Mutating a nanobody against a Spirochaetia RNA-binding protein

The target is an RNA-binding protein from Spirochaetia: MILVIDAFNAIYKFDDLEEHMHRGQLESAMVGFTKKMAALRNSWKKPLEIHIFFDGKKKQGDDTDRENVAGLKCYYSHDQSADHQIKQFLIACQSPGEVRTVSSDKQVQYFAKKSRSHVQSSEDFAKWVKEVLSNSGPDPEQGKEDPKMTQRDMAYWMDMFKRGKK

The starting binder is a nanobody: QVQLVESGGGLVQAGGSLRLSCAASGFTSSILMTAWYRQAPGKQRELVAAIVFGVATFYADFVKGRFTISRGNAKNTVYLQMNSLSVEDTAVYYCATTVEDRGGDFYEYWGQGTQVTVSS

A model of the two together, with the target as the first chain:
Amino acid sequence: MILVIDAFNAIYKFDDLEEHMHRGQLESAMVGFTKKMAALRNSWKKPLEIHIFFDGKKKQGDDTDRENVAGLKCYYSHDQSADHQIKQFLIACQSPGEVRTVSSDKQVQYFAKKSRSHVQSSEDFAKWVKEVLSNSGPDPEQGKEDPKMTQRDMAYWMDMFKRGKK
Amino acid sequence: QVQLVESGGGLVQAGGSLRLSCAASGFTSSILMTAWYRQAPGKQRELVAAIVFGVATFYADFVKGRFTISRGNAKNTVYLQMNSLSVEDTAVYYCATTVEDRGGDFYEYWGQGTQVTVSS
Repeated sequence: MILVIDAFNAIYKFDDLEEHMHRGQLESAMVGFTKKMAALRNSWKKPLEIHIFFDGKKKQGDDTDRENVAGLKCYYSHDQSADHQIKQFLIACQSPGEVRTVSSDKQVQYFAKKSRSHVQSSEDFAKWVKEVLSNSGPDPEQGKEDPKMTQRDMAYWMDMFKRGKK
Repeated sequence: QVQLVESGGGLVQAGGSLRLSCAASGFTSSILMTAWYRQAPGKQRELVAAIVFGVATFYADFVKGRFTISRGNAKNTVYLQMNSLSVEDTAVYYCATTVEDRGGDFYEYWGQGTQVTVSS
């Protein structure tokens, strides 16, 4: 299954992440969401490919367009919108039947349906994520290979954690 | 207050194995990353392995598949399984943990280190 996620649309449906957004703690909300998605990927019983589309930049002064983070594919729209990048992804997708597009934005949902993608609201997605993570056994990782990070991935987290120390 | 205690170091013959443990206590916050570093005499401290969000693993190139980082079930403990040890692996091994507090700030904590000595 391939998840295509309108990140900030989904973030507001998790109480802890919404609280970060209200406090102006954008990086903490993004880190927290990425952690939930890494846990979801690890807990799901089948192969799960996750694409996370953030509106704006990764952080101020960063020109990164996309990266692999903890086995997740993250995209940053900069001057474009996350909606635009999701549409471009769906247009280029060769297996739309494997895709579930996550957003409560009706224009994104409509476009995803037109592209033959499955659609899930951000509210229903948040409920599903909470349920999957709550129902995980003590060893959901048994028989799974842990996602491996590159040198570049590791440098990203080290820098993110240093900049968040304030 | 967070405390990290390394254990499992010691003297081992070349080709042998050791398992290092990093036991964390006093957390009121979320663990984001645990990493193992090493420092040999006269050398700079270097990253050996890391586990991020309890699931994503990283290994330095010199590890070459010999070491495995993992977390313990139901405990705030991280392990480094070291196999096929050579004299070049002789160092003090440190664990370091990055946590996020309820205010969204990140903090890094270090253990005191455990000596690993590989004899030929």

The target site includes a helical stretch around Val31 and Lys35, a strand at Val69, and a region running from Asp146 through Met149, Met154 and Phe161 to Lys166. Numbering is sequential along each chain, not an antibody scheme, and every mutation is in the binder. All structures and binding outcomes here are computed, not measured. Each round starts from the baseline, the best design so far.

1. Q: What comes of mutating methionine 33 to leucine in CDR1, when the starting design has no reliable placement on the target? A: The mutation is predicted to be deleterious, so Met33 stays. The variant cannot be placed either, leaving no contacts to explain the difference.

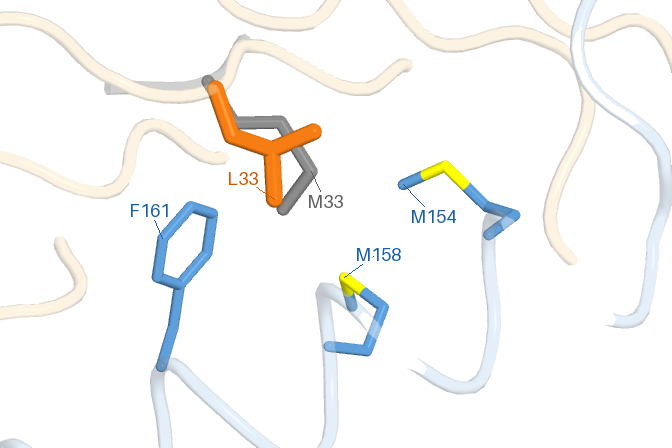
Methionine 33 (gray) to leucine (orange), with target Met154, Met158 and Phe161 (blue). Dashes in these pictures mark polar contacts in a single prediction; a bond that most other predictions lack is treated as absent in the text.

2. Q: What about serine 30 to aspartate in CDR1, phenylalanine 58 to tyrosine in CDR2 and aspartate 105 to histidine in CDR3? A: This design is predicted to bind far better and becomes the baseline. Asp30 forms a salt bridge with target Lys35, Tyr58 lies against target Met149, Thr150, Gln151 and Met154, and His105 meets target Lys166. Charge pairing and packing probably anchor the loops, though no single mutation can take the credit.

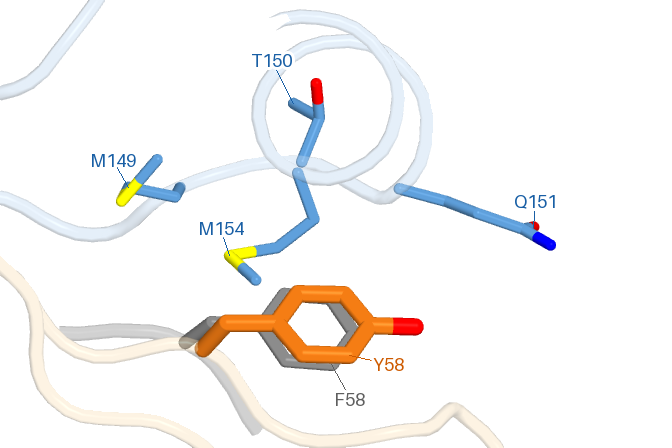
Phenylalanine 58 to tyrosine, with target Met149, Thr150, Gln151 and Met154.

3. Q: Binder Thr57 makes backbone hydrogen bonds with target Pro147 and Met149. How does threonine 57 to lysine fare? A: It is disfavored by the calculation and dropped. Lys57 keeps those bonds and adds a salt bridge with target Asp146, so the contacts do not explain the loss.

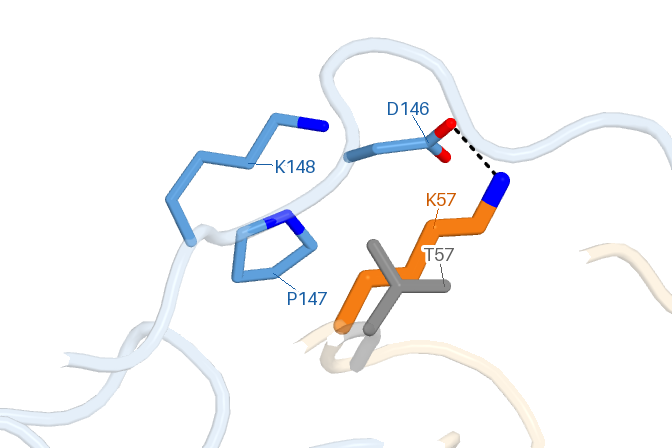
Threonine 57 to lysine, with target Asp146, Pro147 and Lys148.

4. Q: What follows from aspartate 30 to serine, alanine 56 to tyrosine and histidine 105 to leucine? On the target, Asp30 pairs with Lys35, Ala56 touches Ala70 and Met149, and His105 touches Lys166. A: Predicted binding is far worse, and the baseline stands. No dependable complex emerges, perhaps because the salt bridge is gone or tyrosine crowds the space alanine occupied.

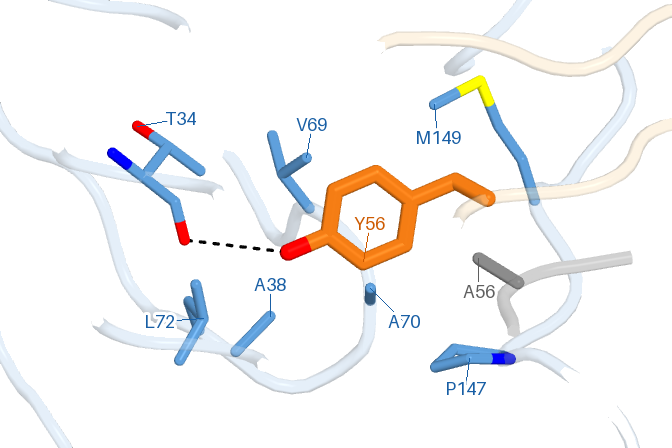
Alanine 56 to tyrosine, with target Val69, Ala70, Pro147 and Met149.

5. Q: How do valine 55 to asparagine, threonine 57 to tryptophan and tyrosine 58 to threonine fare together? Val55 grazes target Asn42, Asp146 and Pro147, while the others lie along the target's Met149 loop. A: The calculation strongly disfavors them, and none is kept. The binder's position becomes uncertain, possibly through loss of the Tyr58 ring.

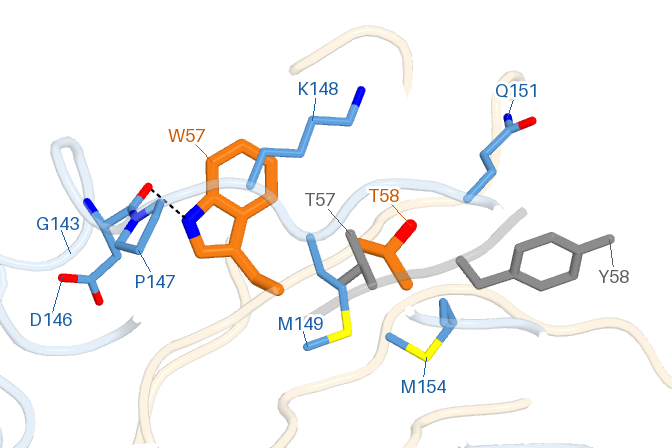
Threonine 57 to tryptophan and tyrosine 58 to threonine, with target Asp146, Pro147, Met149 and Met154.

6. Q: Binder Phe106 rests against target Ser28, Val31, Phe161 and Gly164, sharing a backbone hydrogen bond with the last. What does phenylalanine 106 to tryptophan do? A: The variant is predicted to bind worse, so Phe106 stays. Tryptophan reaches target Glu27 and Met160 but loses the hydrogen bond. Binder Leu32 and His105 also lose target Val31 and Lys166, respectively, suggesting that the larger ring displaces its surroundings.

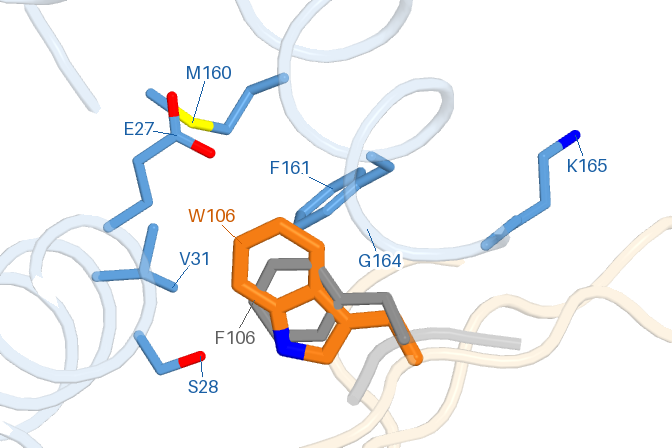
Phenylalanine 106 to tryptophan, with target Glu27, Val31, Met160, Phe161 and Gly164.

7. Q: What does aspartate 30 to tyrosine do at the salt bridge with target Lys35? A: It is predicted to be highly deleterious and is discarded. The binder no longer docks convincingly. A neutral ring cannot replace the charge pair, which suggests that the carboxylate matters.

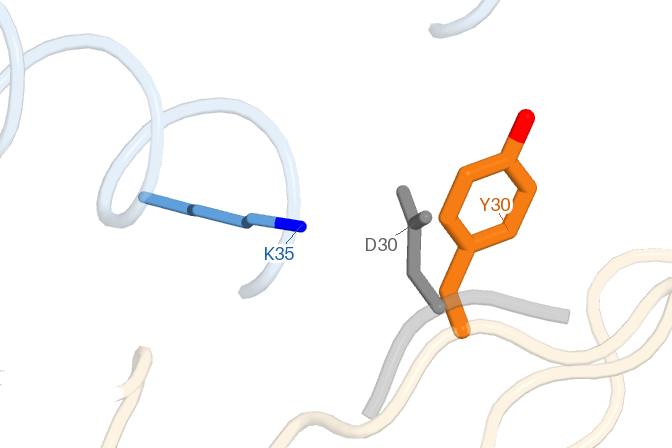
Aspartate 30 to tyrosine, overlaid on the baseline pose, with target Lys35.

8. Q: Binder Tyr58 spans target Met149, Thr150, Gln151 and Met154. What about tyrosine 58 to asparagine? A: Modelled binding is far worse, and Tyr58 remains. The variant has no clear binding mode, probably because a short amide cannot cover the surface that the ring does.

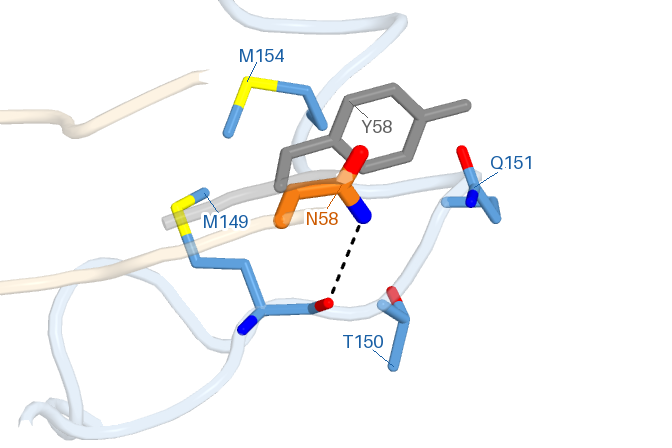
Tyrosine 58 to asparagine, with target Met149, Thr150, Gln151 and Met154.

9. Q: What happens with aspartate 30 to serine, alanine 56 to phenylalanine and histidine 105 to leucine, at the contacts with target Lys35, Ala70, Met149 and Lys166? A: The set is strongly disfavored by the calculation and dropped. As in round 4, placement is unreliable, so omitting the tyrosine hydroxyl does not rescue the combination.

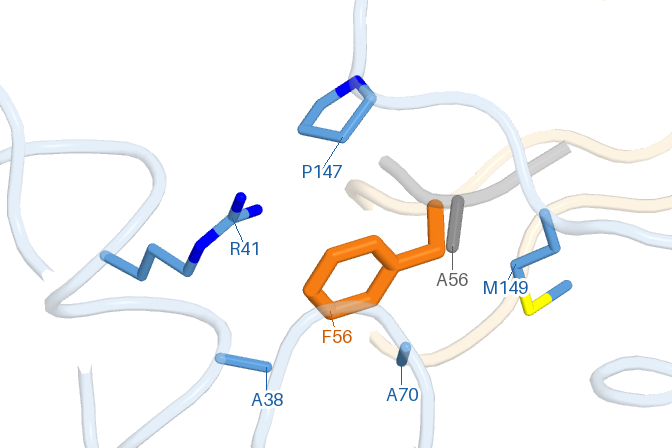
Alanine 56 to phenylalanine, with target Ala38, Ala70, Pro147 and Met149.

10. Q: And aspartate 30 to serine, valine 52 to isoleucine and histidine 105 to aspartate? The old residues meet target Lys35, Met149 and Lys166, respectively. A: This variant is predicted to bind far worse and is set aside. It finds no settled position despite keeping Tyr58, though either reversion or the larger residue 52 could be responsible.

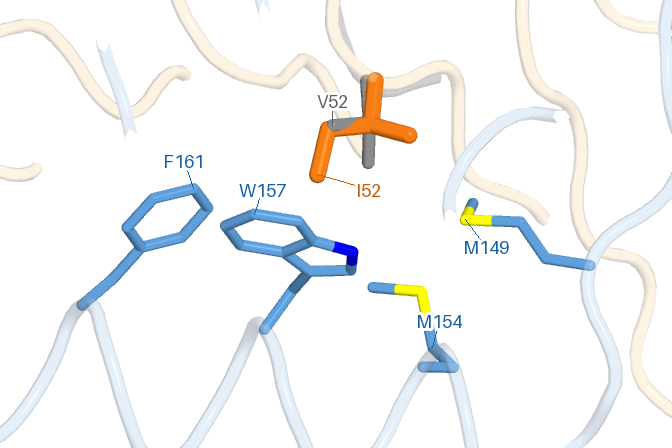
Valine 52 to isoleucine, with target Met149, Met154, Trp157 and Phe161.

11. Q: What of valine 52 to isoleucine, threonine 57 to glutamine and histidine 105 to lysine? The first two positions contact the target's Met149 loop, and the third its Lys166. A: The predicted effect is severely deleterious, so the baseline holds. Without a trustworthy structure, crowding by Ile52 and repulsion between lysines are only possibilities.

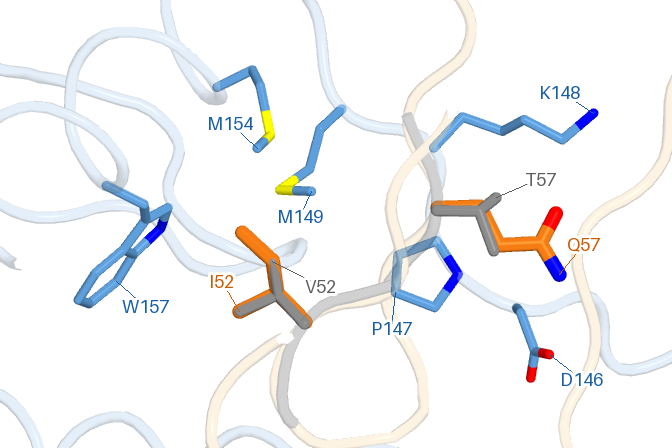
Threonine 57 to glutamine and valine 52 to isoleucine, with target Pro147, Met149 and Met154.

12. Q: How do aspartate 30 to glycine, leucine 32 to phenylalanine and phenylalanine 106 to threonine perform? Asp30 pairs with target Lys35, while Leu32 and Phe106 both touch target Val31 and Phe161. A: They are heavily disfavored by the calculation and left behind. The interface is undefined, plausibly because a salt bridge and an aromatic contact disappear together.

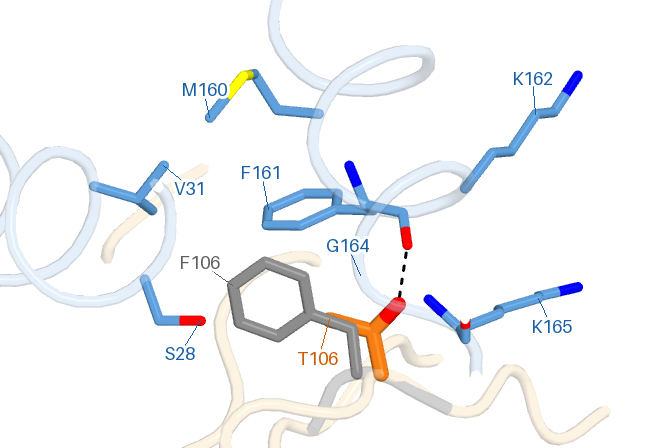
Phenylalanine 106 to threonine, with target Ser28, Val31, Phe161 and Gly164.

13. Q: What results from methionine 33 to tyrosine, alanine 50 to phenylalanine and phenylalanine 106 to leucine? Met33 and Ala50 touch target Met154, and Met33 and Phe106 touch target Phe161. A: Binding is predicted to be far worse, and nothing carries forward. No firm placement results. Two new rings may overfill this hydrophobic patch, or leucine may cover too little of it.

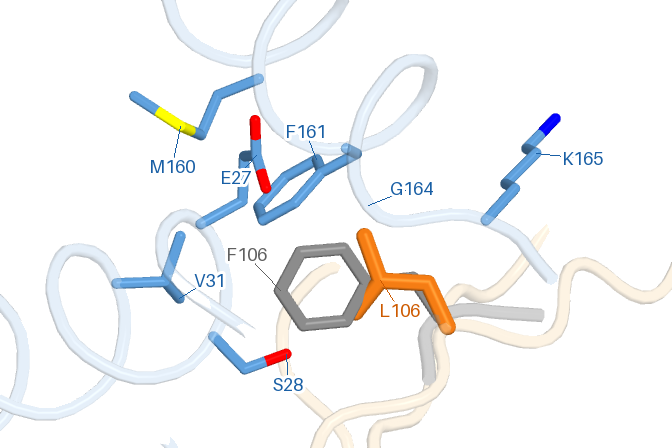
Phenylalanine 106 to leucine, overlaid on the baseline pose, with target Ser28, Val31, Phe161 and Gly164.

14. Q: What about valine 52 to serine, tyrosine 58 to leucine and tyrosine 107 to tryptophan? Val52 and Tyr58 share target Met149, and Tyr107 touches target Lys166. A: The calculation sharply disfavors the trio, which is dropped. Docking becomes uncertain, perhaps from reduced packing around target Met149.

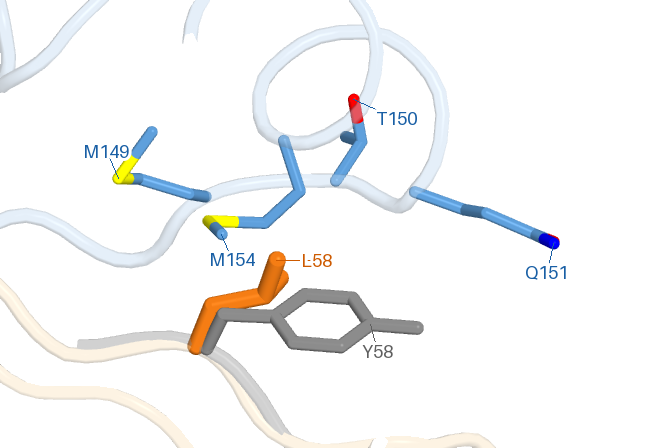
Tyrosine 58 to leucine, overlaid on the baseline pose, with target Met149, Thr150, Gln151 and Met154.

15. Q: Binder Tyr59 has no lasting contact with the target. What does tyrosine 59 to arginine do? A: It is predicted to be beneficial and joins the baseline. Arg59 makes no consistent contact either, so the gain is unexplained.

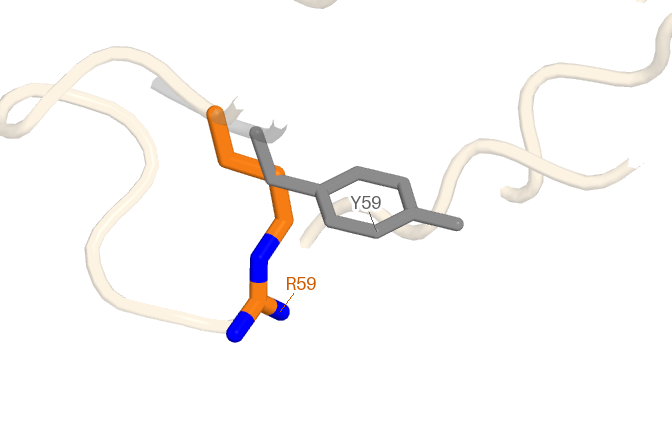
Tyrosine 59 to arginine, with no target residue near enough to draw.

16. Q: What comes of alanine 56 to glycine, threonine 57 to lysine and tyrosine 107 to glutamate? On the target, Ala56 touches Ala70 and Met149, Thr57 bonds to Pro147 and Met149, and Tyr107 meets Lys166. A: The design is predicted to bind better, and all three are kept. Gly56 only brushes the target, Lys57 retains the backbone bond to target Met149, and Glu107 has no stable partner. Binder Val52 and Phe53 now reach target Val69, and binder Val55 reaches target Ala70. Glycine may let CDR2 settle closer, but its effect is not isolated. Lys57 is disfavored alone in round 3, so it may depend on context or simply be outweighed.

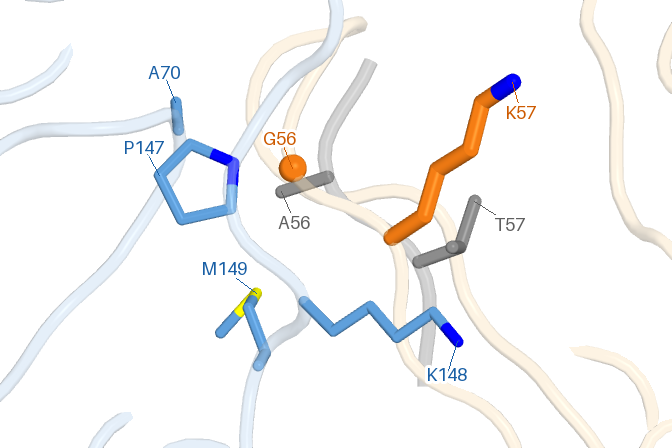
Threonine 57 to lysine and alanine 56 to glycine, with target Ala70, Pro147, Lys148 and Met149.

Round 16 gives the best design overall: QVQLVESGGGLVQAGGSLRLSCAASGFTSDILMTAWYRQAPGKQRELVAAIVFGVGKYRADFVKGRFTISRGNAKNTVYLQMNSLSVEDTAVYYCATTVEDRGGHFEEYWGQGTQVTVSS

It carries Asp30, Gly56, Lys57, Tyr58, Arg59, His105 and Glu107. It is predicted to bind far better than the start, with moderate confidence in the modelled interface.

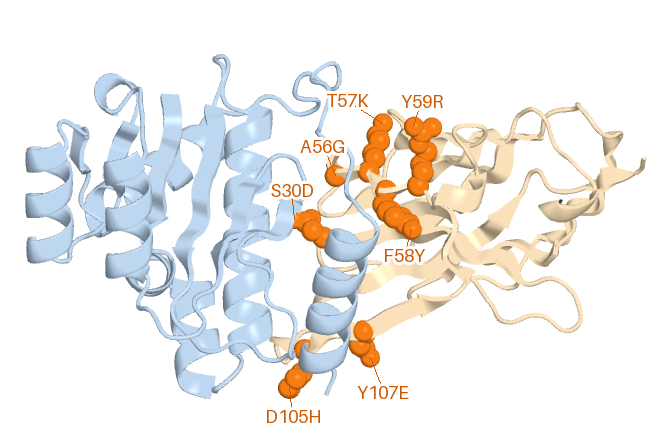
The final complex, with the target pale blue, the binder pale orange and side chains that differ from the start as orange spheres.

Against this target, the predictions favor a binder with aspartate at 30 for target Lys35, tyrosine at 58 for the target's Met149 to Met154 stretch, and phenylalanine at 106 for target Val31 and Phe161. Single mutations support each choice. Binder Leu32, Met33, Ala50, Val52 and Phe53 supply further hydrophobic packing, while the backbone at 57 bonds to target Met149. Arginine at 59 is favored for unclear reasons, despite ending up near the like charge of target Lys148.

Combined mutations suggest, less firmly, a small residue at 56, valine at 52 and histidine at 105. The predictions argue against removing the charge at 30, shrinking 58 or enlarging 106, and tentatively against bulky rings at 50 or 56.